# Designing a minibinder against a Stenotrophomonas DUF4952 protein

The surface this binder covers is mostly β-strands and their connecting loops, where acidic side chains lie beside exposed tyrosines, prolines and other nonpolar groups. It belongs to a DUF4952 domain-containing protein from Stenotrophomonas, and the sequence used may be just one domain of that protein.

Target sequence: MPPASCCWRPFPAPACLRSRYLRRRWPSGGVQGRTDGLARPDIECQDFLQAMGRKPPGLQYVGCSQDDASYIKPMEAHYRVSGAQAAQVEAYLRETFGMPALRYVCCGWSNGAPYYWRDGPDTVRYQIGMGVESLPYERDEWPRIEAFNVTVEVLRQSP

The starting binder has three helices and 90 residues: MSEEERLKEVREYRYQGKKLRWRIGYLLGSEEISPEMLKDILRLFREFSEILKKAMRHKDFSKSREIKDILKNIEQQHEELREEIKEVLA

A model of the two together, with the target as the first chain:
Amino acid sequence: MPPASCCWRPFPAPACLRSRYLRRRWPSGGVQGRTDGLARPDIECQDFLQAMGRKPPGLQYVGCSQDDASYIKPMEAHYRVSGAQAAQVEAYLRETFGMPALRYVCCGWSNGAPYYWRDGPDTVRYQIGMGVESLPYERDEWPRIEAFNVTVEVLRQSP
Amino acid sequence: MSEEERLKEVREYRYQGKKLRWRIGYLLGSEEISPEMLKDILRLFREFSEILKKAMRHKDFSKSREIKDILKNIEQQHEELREEIKEVLA
């Protein structure tokens, strides 16, 4: 793994002295996972987009699940949107959160690498994603797809 | 099982595999990997291996090109993830 080492950061820490920065093989489509995620052990599993007032029309909340067995104790809100409305939801997520555009890569559409977003410094970091595991290769065929998935995830514990 | 049911199932397995890979990747990207994190990485990888096993049960029961492509993709994702884990922990 190529070092994007904390030792190279101009400051704070050496960075320099720190352990070698471990990078995933694929480039992140958003903010690289920083050393401290703002863990929120008190956050409730819920419709996060509705709670933050940033939920587009057509996006149906399905539910929220949480995993206490995983080290980072994630909470994940799940949503669905019809293929007919998917382009509008994609555009909303791109404009509101900066989520990358969906691309087709076998065997479906997705925003690619995990995308992380937060509403300002010192606020919780969300992972936002959209996709579908379906065949049509062209965007103008999206209306034929029954539904796309959208996920919004938050971590209750930092690595 | 109908071909439509089979397709829905393998699509779900691919989705589950992608989520497991993202979770493992997040842990692998940390500056330090503690023993607790390593235990979780290995547990999640075992879950992905089970997903692959369940998905591959469909291999000989469908002539659908889409199902074959999905199964190949799950297998590739699993192999890539194994290599990523080896690289980080070597």

Every structure and every shift in binding described here comes from computation, with nothing measured at the bench. Each candidate is compared with the parent sequence, meaning the best design up to that point.

## The end of helix 1 and the contacts of helix 2

What happens when binder L28 and G29, two helix 1 residues with no steady target contact, are changed to L28F and G29M?

Predicted affinity decreases sharply. Neither new side chain finds a steady partner, and the binder shifts, losing R11's hydrogen bond to the backbone of target E133 and R43's packing against target A69. The added bulk may disturb how the binder sits.

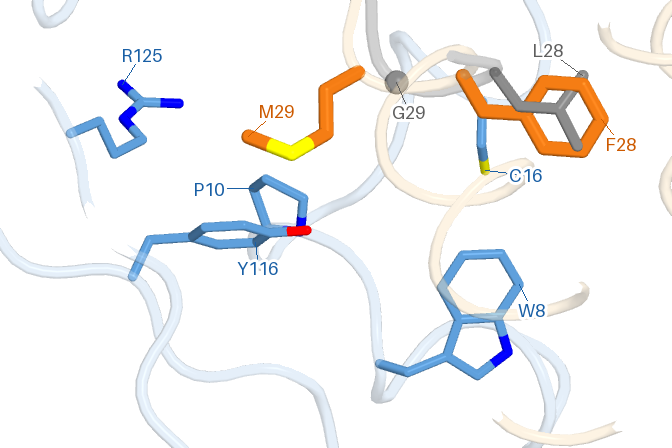
G29M and L28F near target W8, P10, C16, Y116 and R125, with the old binder laid onto the new pose, old side chains gray, new ones orange and target residues blue. Dashes in these pictures mark polar contacts in a single prediction; the text follows the consensus of the predictions, so the two can differ.

Binder R43, in helix 2, touches target A69 and hydrogen-bonds to S70, while binder I70, in helix 3, rests on target C107. How does R43P with I70A fare?

It scores far below the parent sequence, and no reliable bound arrangement emerges. Proline lacks the backbone NH that a helix needs, and alanine offers little packing surface, so either change could be responsible.

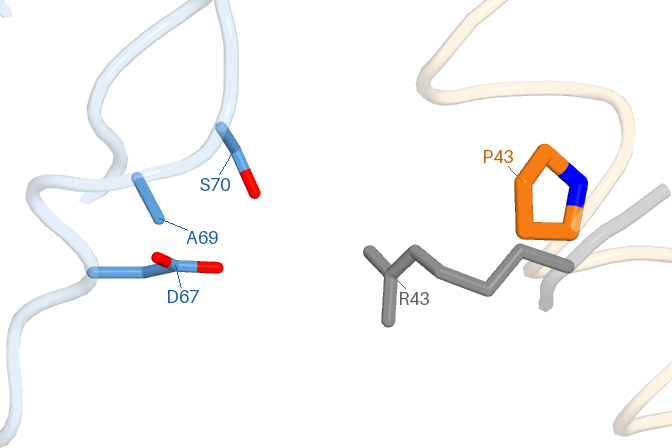
R43P beside target D67, A69 and S70.

Binder loop residue E31 grazes target R18, and E80 in helix 3 has no steady partner. What do E31V and E80R do?

Computed binding is essentially unchanged, and the parent sequence stays. The pose moves, but neither new residue holds a target contact, which suggests that these two acidic groups contribute little.

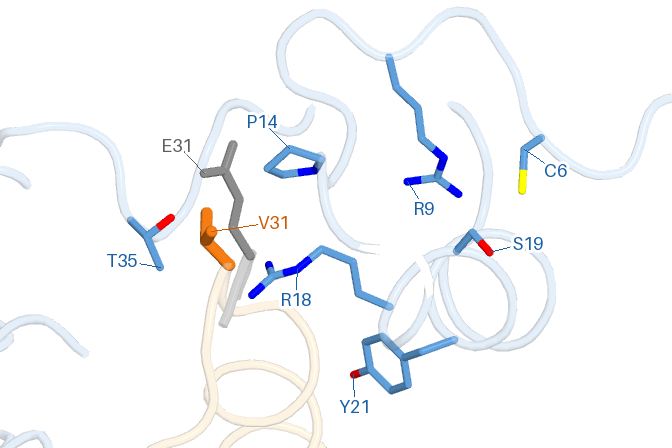
E31V with nearby target residues, including R18, S19 and Y21.

Binder G25, in helix 1, has no steady contact, and S30, in the following loop, only brushes target P159. What is the effect of G25R with S30A?

The calculation favors the pair, and both changes are carried forward. In a shifted pose, R25 lies against target W26 and A30 against P159, while binder W22 gains target A113 and binder R43 leaves A69. Arginine pairs well with aromatic rings and alanine suits a nonpolar proline, so either may help.

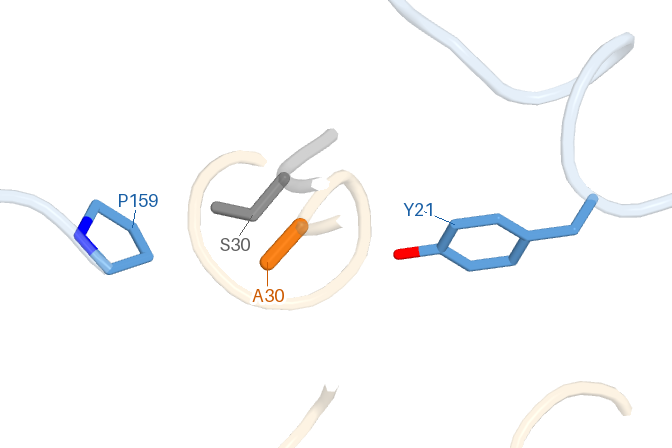
S30A with target Y21 and P159.

In binder helix 2, M37 contacts target Y71 and P159, while D40 sits against S70 and Y71 and hydrogen-bonds to the Y71 backbone. What follows from M37W with D40Q?

The predicted effect is strongly negative, leaving no trustworthy pose. Tryptophan may be too large for the space that flexible methionine fills, or glutamine may be a poor substitute for the charged aspartate.

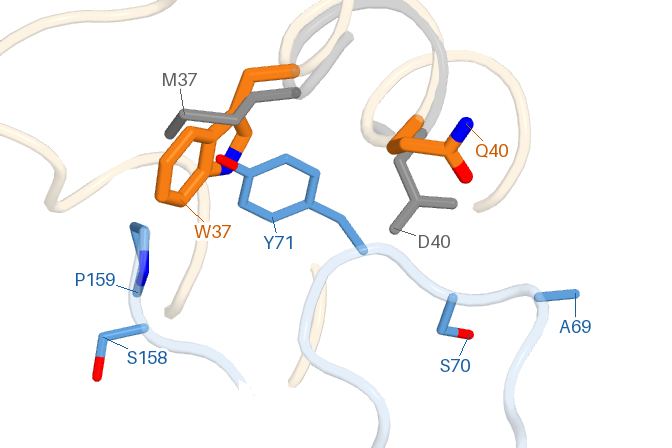
M37W and D40Q, with the variant laid onto the earlier pose, near target S70, Y71 and P159.

Binder G29 now lies just within reach of target Y21, and binder I70 still rests on C107. How does G29M with I70W compare?

Computed binding goes down steeply. M29 reaches target L22 and W26, and W70 keeps C107, but binder Y15 loses target E133, and binder D40 replaces R43 in bonding to target S70. New contacts evidently do not guarantee a gain. G29M has now appeared in two large declines, making it a suspect, though it is never tested alone.

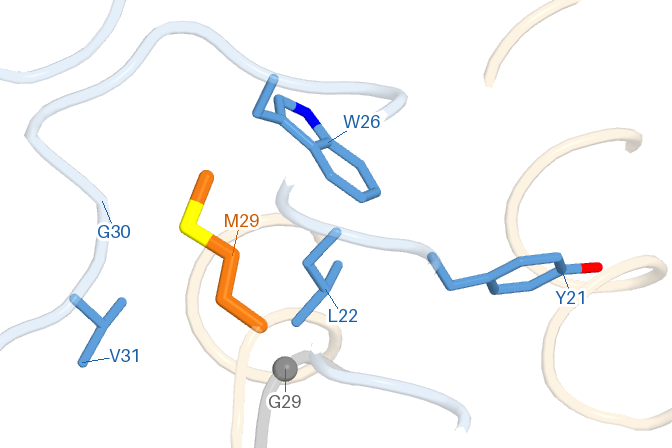
G29M among target Y21, L22 and W26.

Binder L27, in helix 1, leans on target Y71. What does L27M do by itself?

The candidate scores level with the parent sequence and is not kept. As the pose shifts, M27 contacts target I72 instead, and the bond to target S70 passes from binder R43 to D40. One nonpolar contact seems simply to replace another.

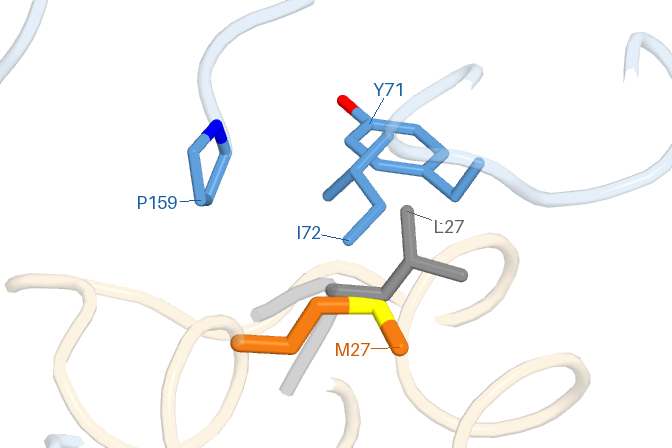
L27M near target Y71, I72 and P159.

## The middle of helix 1

Binder W22 covers target A113 and P114, and E84, in helix 3, skims target W26. Where do W22I and E84G lead?

Predicted affinity holds about steady, so neither change is retained. I22 keeps only P114, and G84 has no steady contact. Elsewhere, binder Y15 reaches target N149, and binder R43 gains a salt bridge with D67 as D40 takes over target S70. The large ring at position 22 appears dispensable.

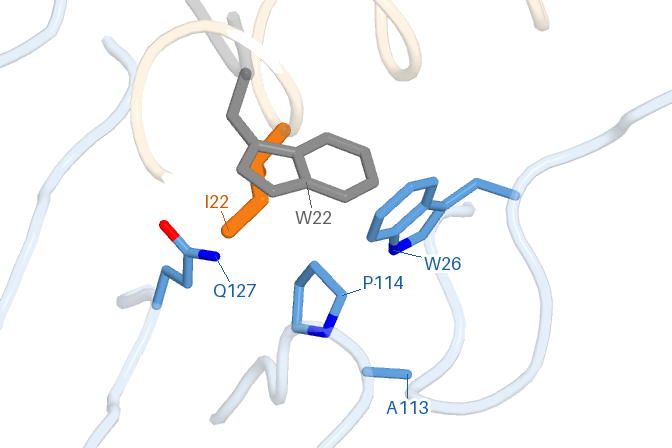
W22I with target W26, A113, P114 and Q127.

With binder W22 still on target A113 and P114, and V88 of helix 3 against target Y21, what comes of W22R with V88L?

Predicted affinity increases, and this becomes the parent sequence. R22 packs against target P114 and Q127 and forms a salt bridge with E153, while L88 has no steady contact. The pose shifts, and binder Y15, D40 and R43 rearrange as in the previous candidate. That candidate was neutral, so the new salt bridge is the likelier explanation, although V88L may contribute.

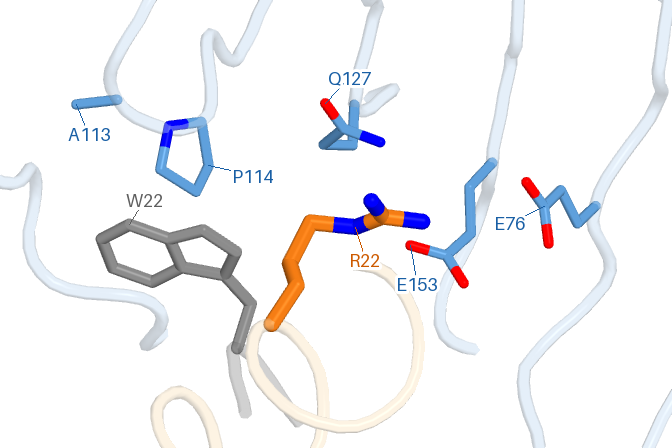
W22R with target P114, Q127 and E153.

Binder R22 now touches target P114, Q127 and E153. What does the single change R22H do?

It is disfavored by the calculation, and arginine stays. H22 keeps P114 but loses Q127 and the salt bridge. Histidine is shorter and mostly neutral, which supports the idea that this position benefits from a long, positive side chain able to reach target E153.

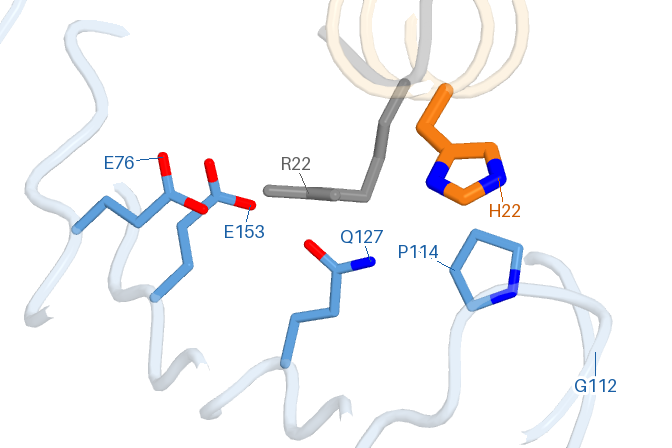
R22H near target P114, Q127 and E153.

## Along helix 1 and its flanking contacts

Binder R14, in helix 1, hydrogen-bonds to the backbone of target C106, touches C107 and E133, and forms a salt bridge with E133. Binder R43 pairs with target D67. What is predicted for R14K with R43E?

The candidate scores below the parent sequence. K14 keeps everything except the C106 bond, E43 has no steady contact, and in the shifted pose binder Y15 loses E133. Placing a negative charge near target D67 is a plausible cause, though the two changes are not separated.

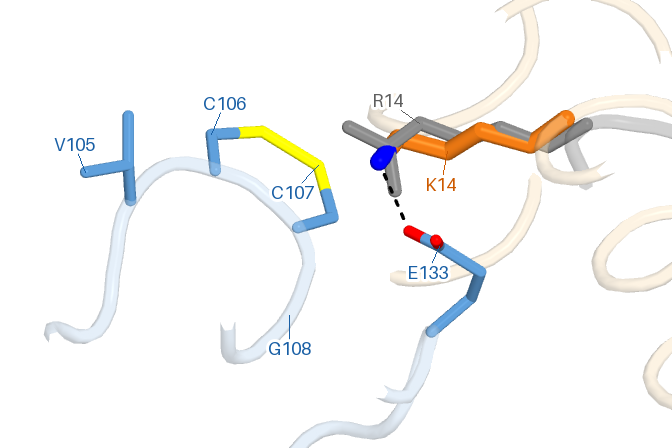
R14K beside target C106, C107 and E133.

Binder Y26, in helix 1, contacts target G33, R34, T35, I72, Y116, L155 and P159, with hydrogen bonds to T35. Binder E66, in helix 3, touches target L135. How do Y26I and E66K fare?

Computed binding goes down. I26 retains only I72, L155 and P159, K66 still touches L135, and binder Y15 loses target E133 and N149. Isoleucine has neither tyrosine's broad ring nor its hydroxyl, which probably matters, but the charge reversal at 66 may also count.

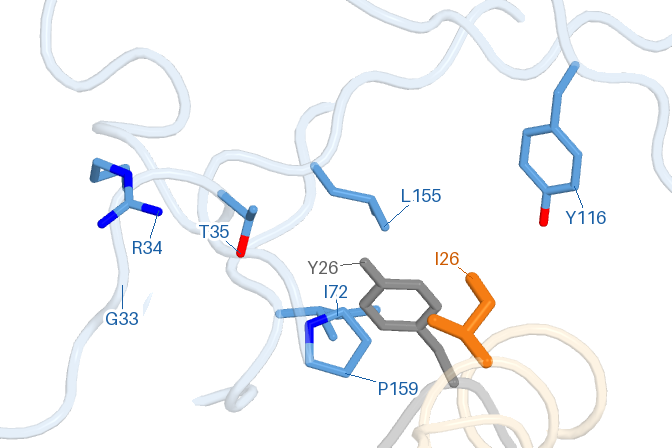
Y26I among target T35, I72, Y116, L155 and P159.

Binder R14 still engages target C106, C107 and E133, whereas E84 now has no steady contact. What happens with R14A and E84T?

The predicted effect is negligible, and the parent sequence stands. A14 touches only E133, and T84 finds no partner. Binder Y15 trades target E133 for H78, and binder E66 gains a hydrogen bond to the backbone of target L135. Arginine's polar contacts here seem replaceable.

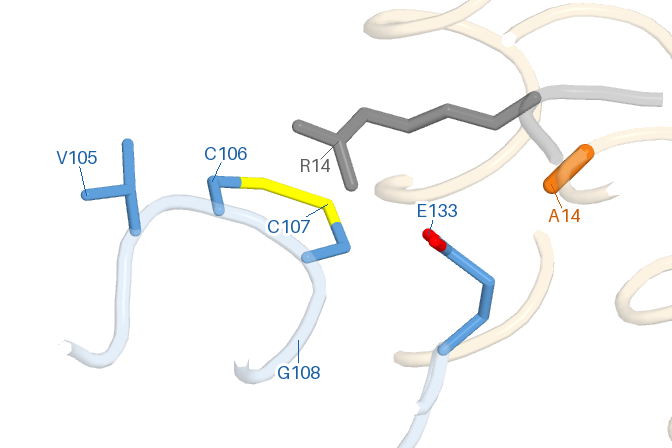
R14A with target C106, C107 and E133.

Starting again from binder R14 and its contacts with target C106, C107 and E133, what does R14V do alone?

Computed binding goes up, and valine is kept. V14 also touches only E133, but the binder resettles. Its R11 moves from target S134 to V132, its E12 forms a salt bridge with R80, and its Y15 leaves E133 and hydrogen-bonds to E76, while its R23 loses a salt bridge with E76. Valine's own contact does not explain the gain. Its compact, branched shape may allow a better seating of the helix than arginine, lysine or alanine does.

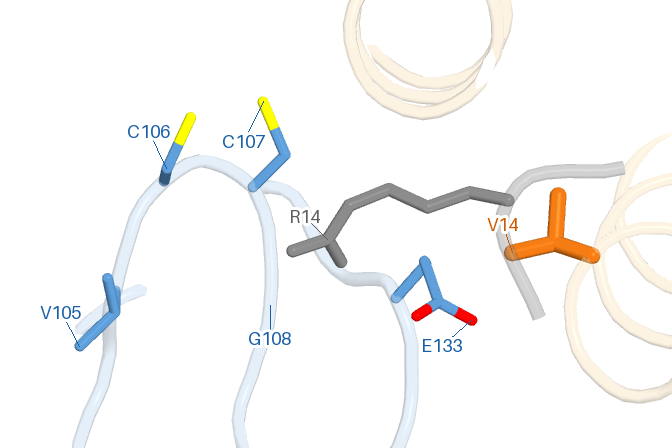
R14V next to target C106, C107 and E133.

Binder Y15 lies across target E76, H78, N149 and T151, hydrogen-bonding to E76 and T151. Binder D40 packs against and hydrogen-bonds to target S70 and Y71. What results from Y15R with D40E?

Predicted affinity decreases, so both are discarded. E40 preserves the aspartate's contacts, while R15 forms a salt bridge with E76 and keeps H78 and N149 but loses T151. The pose shifts and the E12 bridge to target R80 breaks, despite new contacts from binder K8 and R22. Losing the tyrosine is the likelier cause, though it is not isolated.

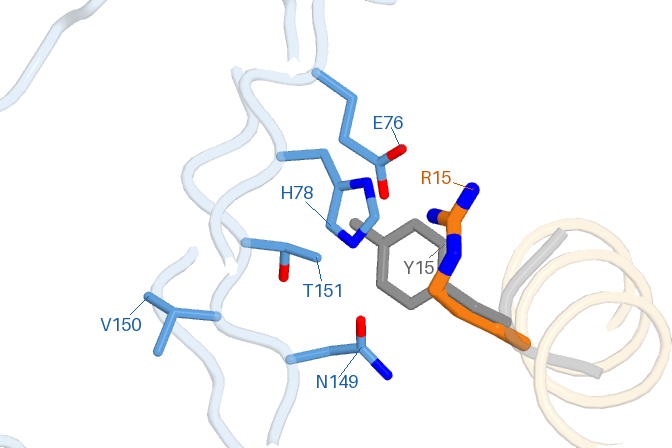
Y15R with target E76, H78, N149 and T151.

## The whole interface

The best design carries R14V, W22R, G25R, S30A and V88L. It scores far above the start, and its interface is predicted with confidence.

Final sequence: MSEEERLKEVREYVYQGKKLRRRIRYLLGAEEISPEMLKDILRLFREFSEILKKAMRHKDFSKSREIKDILKNIEQQHEELREEIKELLA

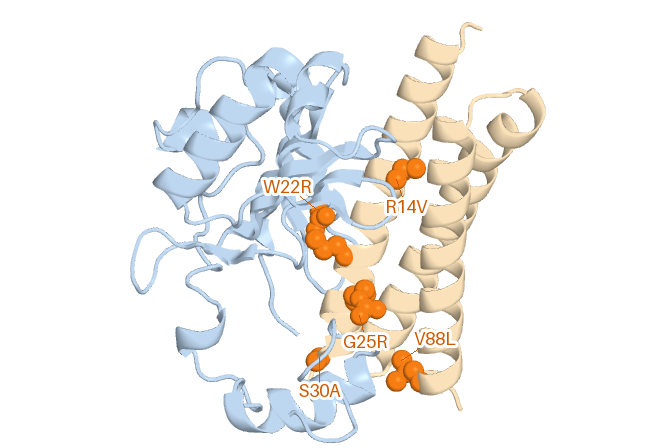
The final complex, with the target pale blue, the binder pale orange and side chains that differ from the start as orange spheres.

The predictions favor a binder whose first helix supplies most of the interface. Long, positive side chains at binder positions 18, 19, 22 and 23 meet target E133, E76 and E153, and arginine is preferred to histidine at 22. Position 14 does best with compact valine, even beside acidic E133. Tyrosines at 15 and 26 combine broad packing with hydrogen bonds, the first around target E76 and T151, the second around I72, Y116, L155 and R125.

Around target Y71 and P159, the favored design uses nonpolar L27, A30 and M37. Binder D40 hydrogen-bonds to target S70 and the Y71 backbone, and binder R43 supplies a positive partner for D67.

The calculations argue against bulk at binder positions 29 and 37, proline or a negative charge at 43, and replacing either tyrosine. Each of these warnings comes from paired changes, so they are less certain than the preferences at 14 and 22.